This site on Cofilin-2-like from Syngnathidae asks a binder to cover a small nonpolar patch while accommodating the acidic and basic side chains around it. Shielding the patch from water is favorable, but shielding a neighboring charge is costly unless it finds a partner.

Target sequence: MSSGVKVDGAIPILFNSMKFKNTPKVAFFRISDDGKSIIVDEDRQIMPCEKDPYGAFIKMLPSDDCRYIVFDVAYGTKESGDKTQLLFIAWAPEDAPIKCKMVHASSKDYIKKELGLENEWDLHDMADAMNIREMGAKLKGALCVEGRELGCQ

Starting minibinder, 90 residues: NEILEELRKLYEKVKDKNPSQEEIIEYLRKMKELFEAYVIEMEGKDIDAVILYYTAREFHKAAVKHPKKGRKFYLRRLMELLEELRKFVQ

Here is the predicted structure of the unmutated complex.
């Protein structure tokens, strides 16, 4: 049984654009004000022309509210320097109201299933989000991610 | 209801504790299990219980997967969830 929260119809449409048209580069989603739907965060999208998508993503994370995010991550491996993967990210910062964190936590699996995304990166503070090595760990064989070398072991 | 009584007992046990990080993980696990049992008994019809189950599950998972965030981090989460547990059983 899910939380009863519905995924707004605009979300699969936007996600298909990310999959098949490679735009936007990053999409943010949020729980609606009435708590009953997951909707597109229209004010938080990053387009493919963005010079530093990861840096922009970091700047867009609200300090006191939750988001779901799909990031079309560019990464390189030993075999290929130009791979991409759609990564589901759950942002639930400690300063968000507990009720918001609860609805966010309980709705996460439902939106992941609706988008067909199994892998996820769970974030709870800015230190986690700024740790590019943690993002890289979600990407099999990644040696660089969004233009950053992963470095340490 | 026996599961609600177990949840009340858990609240009363934990509210006065100064738990270690390992104890916090165990309390989150117990909350997850009791809320799950209650959700099953109520056939998923108690939406507040469903939300509490998933919250406890996510908090427990984070505490197991990311222990280096430390005791203060997980204690804050435990206390927030404990307040919601109090409201649910009272």

All structures and outcomes here are computed predictions, not experimental measurements.

The binder engages mainly through helices 3 and 4. Its I51, L52 and T55 gather around target M102, its F59 rests on target I98, and its V50 and Y54 meet the target's N-terminus. Around this patch, binder R57, E58, R76 and E80 form salt bridges with target D109, K108, D95 and K101, respectively. Each variant is made from the running best, initially this design, and compared with it.

## Variant 1: positions 59 and 62

F59→M/A62→L is predicted to weaken binding. On helix 3, F59 lies against target I98 and A62 grazes target H124, whereas the variant cannot be placed on the target with confidence. Losing the rigid ring or crowding position 62 could be responsible, but the two effects cannot be separated.

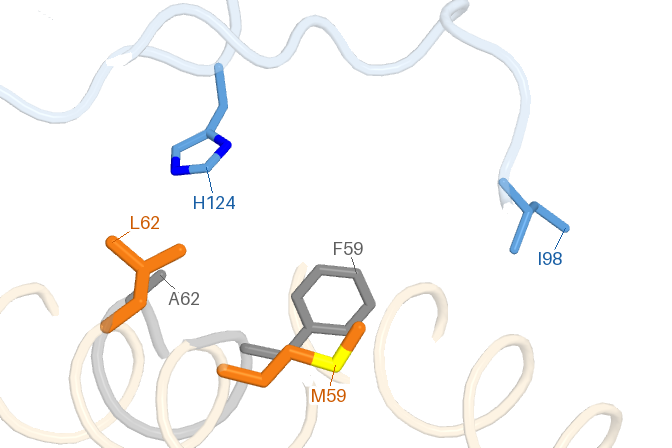
F59→M/A62→L beside target I98 and H124, with old side chains gray, new ones orange and target residues blue. The close-ups each come from a single predicted structure, whose polar contacts are dashed; the text goes by what most predictions agree on, which may be fewer bonds.

## Variant 2: position 73

With F73→L, predicted affinity decreases. The phenylalanine on helix 4 spans target E94 and H124, while leucine keeps only E94. The broad aromatic ring probably provides reach toward the histidine that leucine lacks.

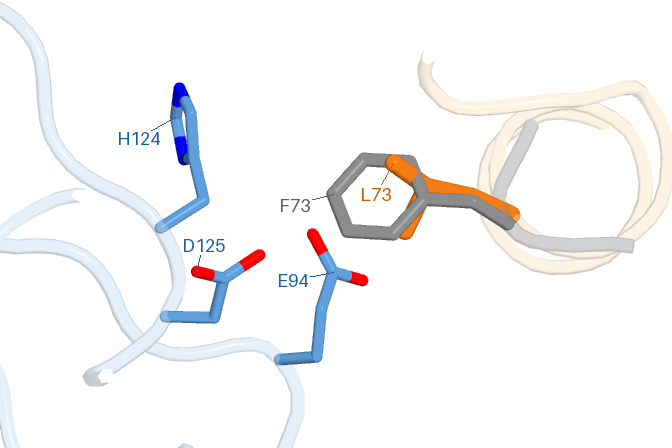
F73→L with target E94, H124 and D125.

## Variant 3: position 43

E43→F lowers predicted affinity. Neither side chain at this loop position makes a lasting target contact. Elsewhere, binder F73 leaves target H124 and binder R76 loses its hydrogen bond to the backbone of target E94, which suggests an indirect effect on how helix 4 sits.

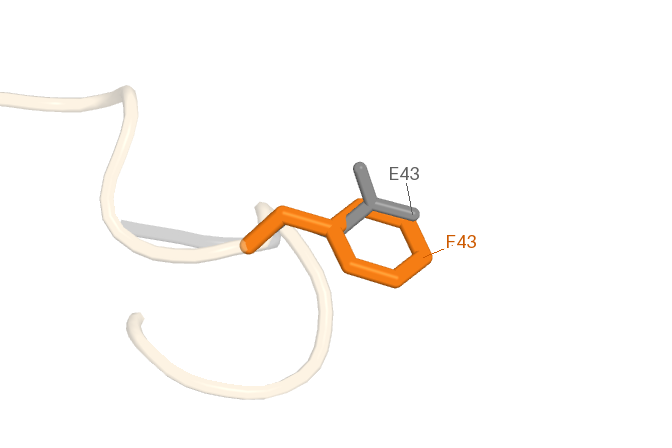
E43→F, with no target residue near enough to draw.

## Variant 4: position 77

R77→I is predicted to strengthen binding and becomes the running best. Arginine on helix 4 forms a salt bridge with target E94 and a hydrogen bond with target H124. Isoleucine gives these up and leans on target K101, plausibly on its hydrocarbon stem.

Other contacts shift too: binder F59 moves from target I98 to A105, and binder K69 trades target D125 for E134. The benefit may therefore come from a resettled interface as much as from isoleucine itself.

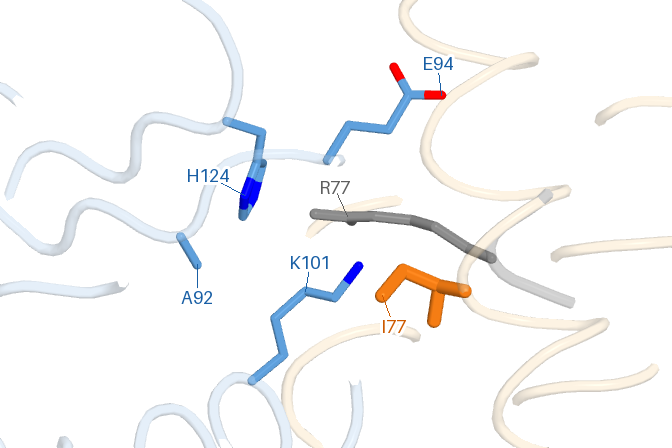
R77→I among target A92, E94, K101 and H124.

## Variant 5: positions 59 and 62

Predicted affinity decreases sharply with F59→E/A62→P. In the running best, F59 contacts target A105 and H124, and A62 brushes that histidine. The variant has no reliable bound arrangement. Glutamate puts a charge where a nonpolar ring sat, and proline tends to break helices, so either could be at fault.

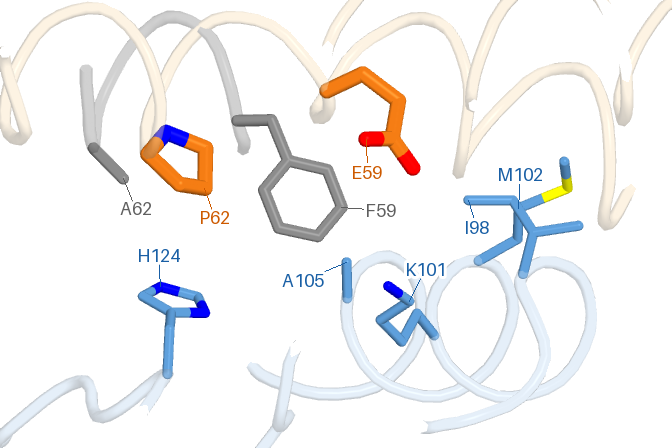
F59→E/A62→P facing target I98, K101, M102, A105 and H124.

## Variant 6: position 66

H66→R increases predicted affinity and is carried forward with I77. The loop histidine has no persistent partner, whereas arginine forms salt bridges with target D128 and E134. A long, reliably positive side chain appears well suited to this acidic pair. A potentially repulsive approach between binder K65 and target K138 also disappears.

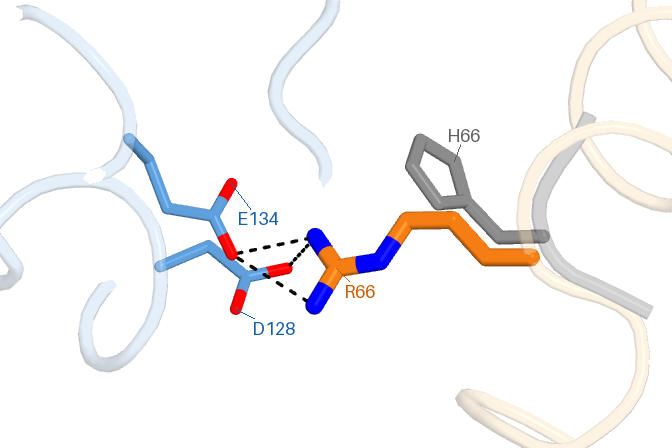
H66→R with target D128 and E134.

## Variant 7: positions 69 and 76

K69→L/R76→F is predicted to weaken binding greatly. Beforehand, loop residue K69 pairs with target D128 and E134, and R76 on helix 4 pairs with target E94 and D95. Afterward, the binder's placement is uncertain. Facing both acidic patches with nonpolar groups is the likely cost, though each mutation's share is unknown.

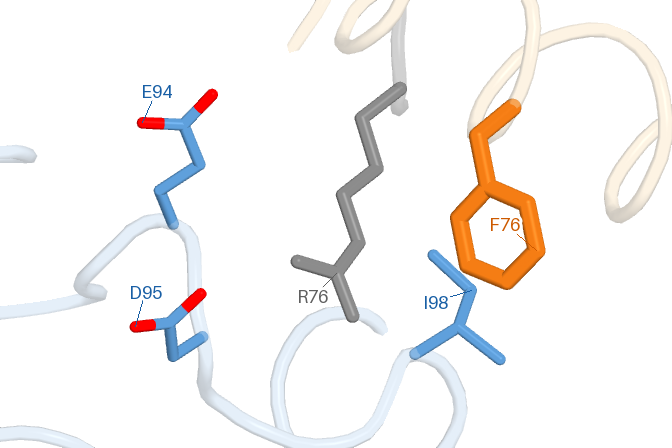
R76→F near target E94, D95 and I98.

## Variant 8: position 58

E58→D brings a large decrease in predicted affinity. The shorter acid on helix 3 still touches target A105 and pairs with target K108, and it no longer sits near the like charges of target D109 and E120. These local contacts do not explain the result. Among other shifts, binder T55 loses a hydrogen bond to the backbone of target M102, and binder F59 leaves target A105.

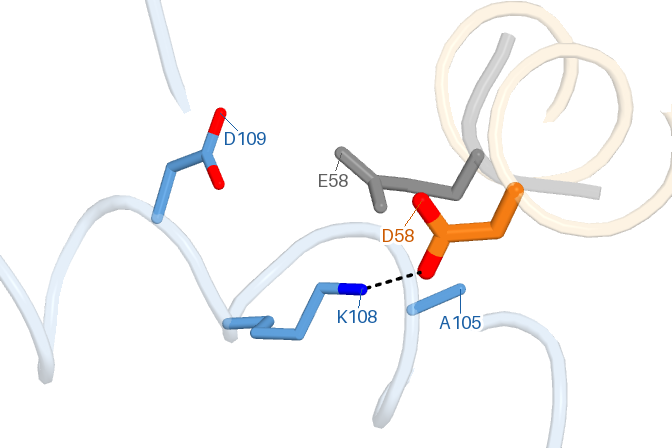
E58→D beside target A105, K108 and D109.

## Variant 9: position 66

With R66→K, binding is predicted to weaken. Lysine retains the loop's salt bridges to target D128 and E134, so charge alone does not account for the preference. Arginine's flat guanidinium group may offer better hydrogen-bond geometry between the carboxylates.

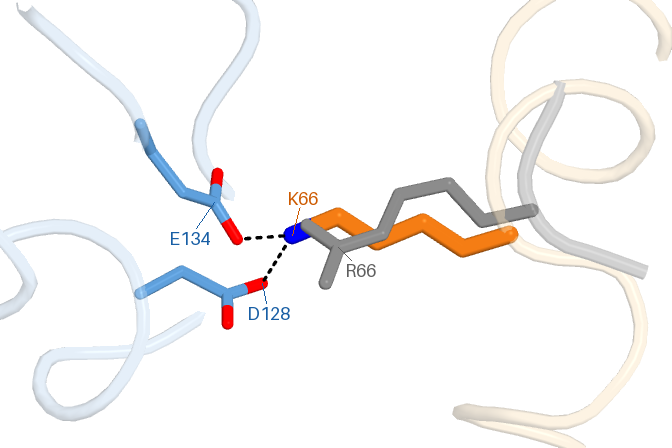
R66→K with target D128 and E134.

## Variant 10: position 58

Predicted affinity falls steeply with E58→N. Glutamate's contact with target A105 and salt bridge to target K108 give way to a hydrogen bond to the A105 backbone. Losing the charge pair may contribute, but it cannot be the whole story at this position, since aspartate keeps the pair and also fares badly in variant 8.

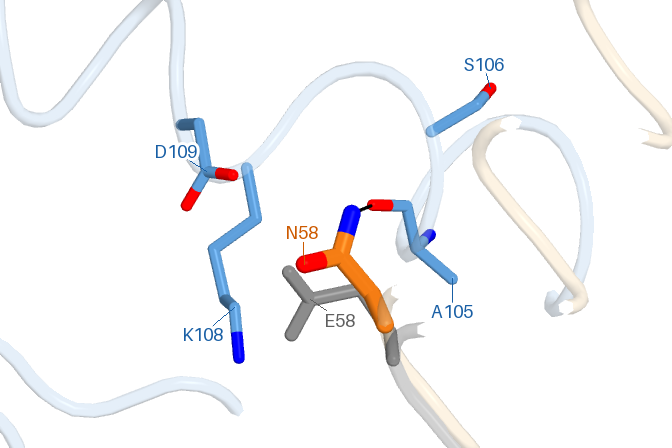
E58→N alongside target A105, S106, K108 and D109.

## Variant 11: position 74

Y74→R is predicted to weaken binding substantially. Tyrosine on helix 4 only skims target H124, and arginine finds no stable partner. So small a contact change explains little, although the ring might help hold the binder's own helices in place.

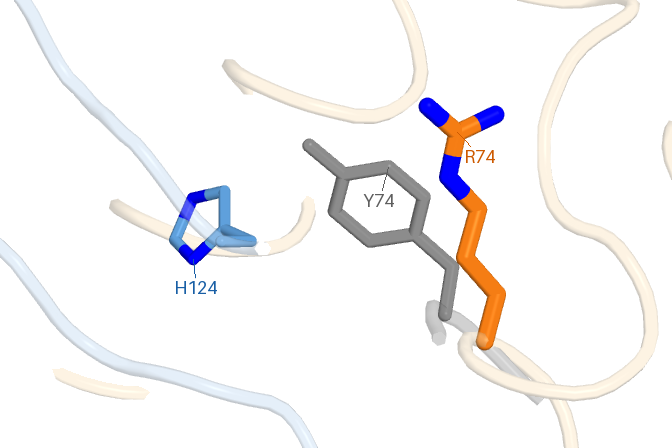
Y74→R near target H124.

## Variant 12: positions 58 and 65

Predicted affinity increases with E58→D/K65→E, and both helix 3 mutations join I77 and R66 in the running best. D58 keeps the contact with target A105 and the bridge to target K108. K65 lies at the fringe of target E120 and D122, and its replacement puts a negative charge near D122, which would ordinarily be unfavorable.

This design differs from variant 8 only by K65→E, so that mutation reverses the outcome when D58 is present, though it is untested alone. The contacts do not show why. Binder T55 and F59 lose the same contacts as in variant 8, so those losses are not enough to explain that earlier decrease.

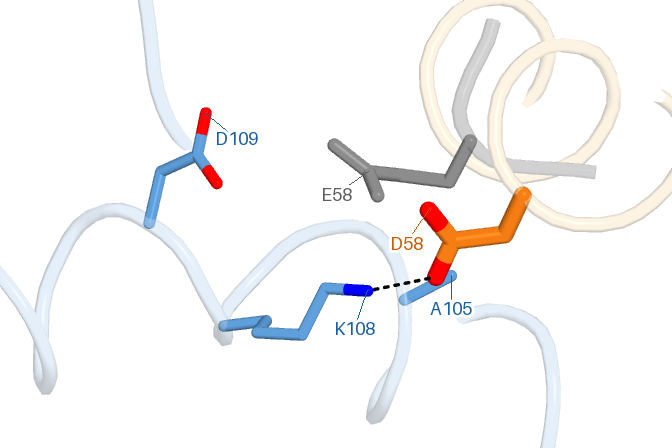
E58→D with target A105, K108 and D109.

## Variant 13: position 80

E80→R greatly decreases predicted affinity. Glutamate on helix 4 rests against target I98 and pairs with target K101, while the arginine variant yields no trustworthy model of the complex. Reversing the charge probably turns attraction to the lysine into repulsion and adds bulk beside the nonpolar patch.

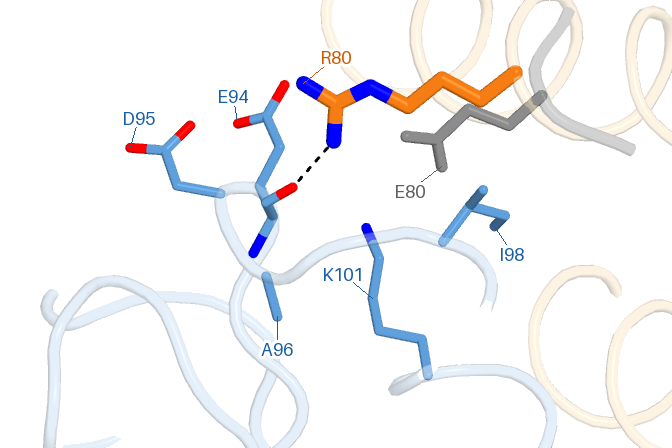
E80→R among target E94, D95, A96, I98 and K101.

## Variant 14: positions 51 and 73

I51→L/F73→Q leaves predicted affinity essentially unchanged and is not kept. On helix 3, leucine retains target M102 but loses S106. On helix 4, glutamine retains target E94 and exchanges the H124 contact for a hydrogen bond to D125. That bond may compensate in a way that leucine at position 73 cannot, but the paired mutations could also be offsetting each other.

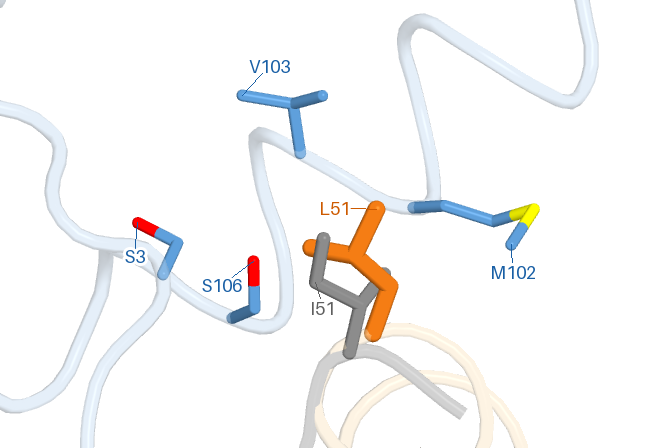
I51→L beside target S3, M102, V103 and S106.

## Variant 15: position 58

With D58→Y, binding is predicted to weaken markedly. Tyrosine reaches from helix 3 to target A92 and H124 as well as A105 and K108, but cannot form aspartate's salt bridge with that lysine. Binder F59 also leaves target I98, and binder K61 comes near the like charge of target K108. The wider contact apparently does not repay the lost charge pair and displaced neighbors.

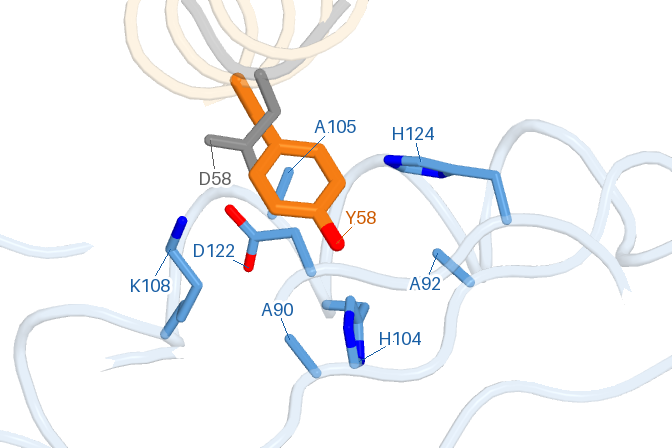
D58→Y amid target residues including A92, A105, K108 and H124.

## Variant 16: position 76

R76→A causes a large drop in predicted affinity. Arginine on helix 4 lies along target E94 and bridges to both E94 and D95, whereas alanine scarcely reaches E94. Binder F73 also loses target H124. This single mutation isolates the value of R76, which probably anchors the helix to the acidic loop.

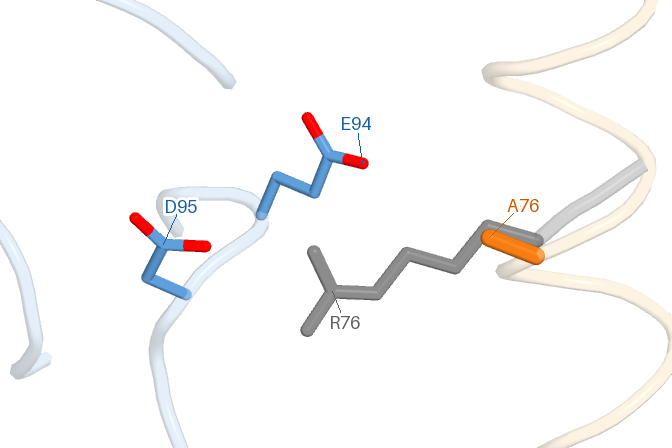
R76→A with target E94 and D95.

## The overall best design

Variant 12 is the overall best. It carries E58→D/K65→E/H66→R/R77→I, its predicted affinity is far higher than that of the starting design, and its interface is modelled with confidence.

Final sequence: NEILEELRKLYEKVKDKNPSQEEIIEYLRKMKELFEAYVIEMEGKDIDAVILYYTARDFHKAAVERPKKGRKFYLRILMELLEELRKFVQ

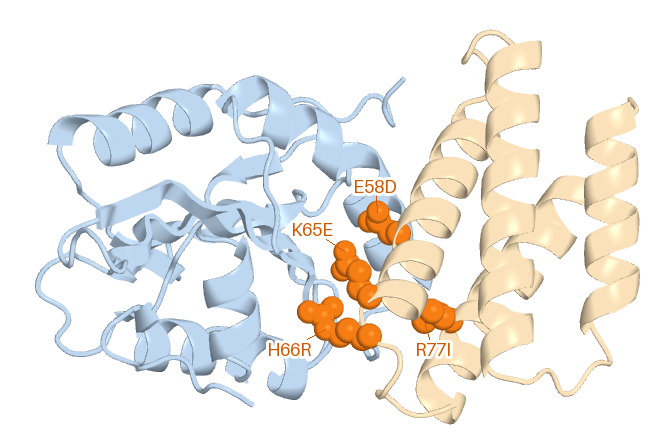
The whole final complex, with the target pale blue, the binder pale orange and side chains that differ from the start as orange spheres.

## What the target wants

The predictions favor a nonpolar center surrounded by matched charges. In the final model, binder I51, L52 and T55 cover target M102, binder F59 covers target I98, and binder V50 and Y54 hold the target's N-terminus. None of these is mutated alone, so their roles rest mainly on modelled contacts.

At the rim, the clearest preferences are for arginine at binder position 76, facing target E94 and D95, and at 66, facing target D128 and E134, where lysine is a poorer substitute. The favored designs keep an acid at 80 for target K101 and another at 58 for target K108, with aspartate at 58 favored only alongside binder E65. Isoleucine is preferred to arginine at 77. Phenylalanine is preferred to leucine at 73, where glutamine may be tolerated.

The predictions argue against reversing the charge at binder position 80, trimming R76 to alanine, putting asparagine or tyrosine at 58, or making either paired change tried at 59 and 62. They also favor keeping binder E43 and Y74, whose tested replacements lower predicted affinity even though these residues make little or no contact with the target.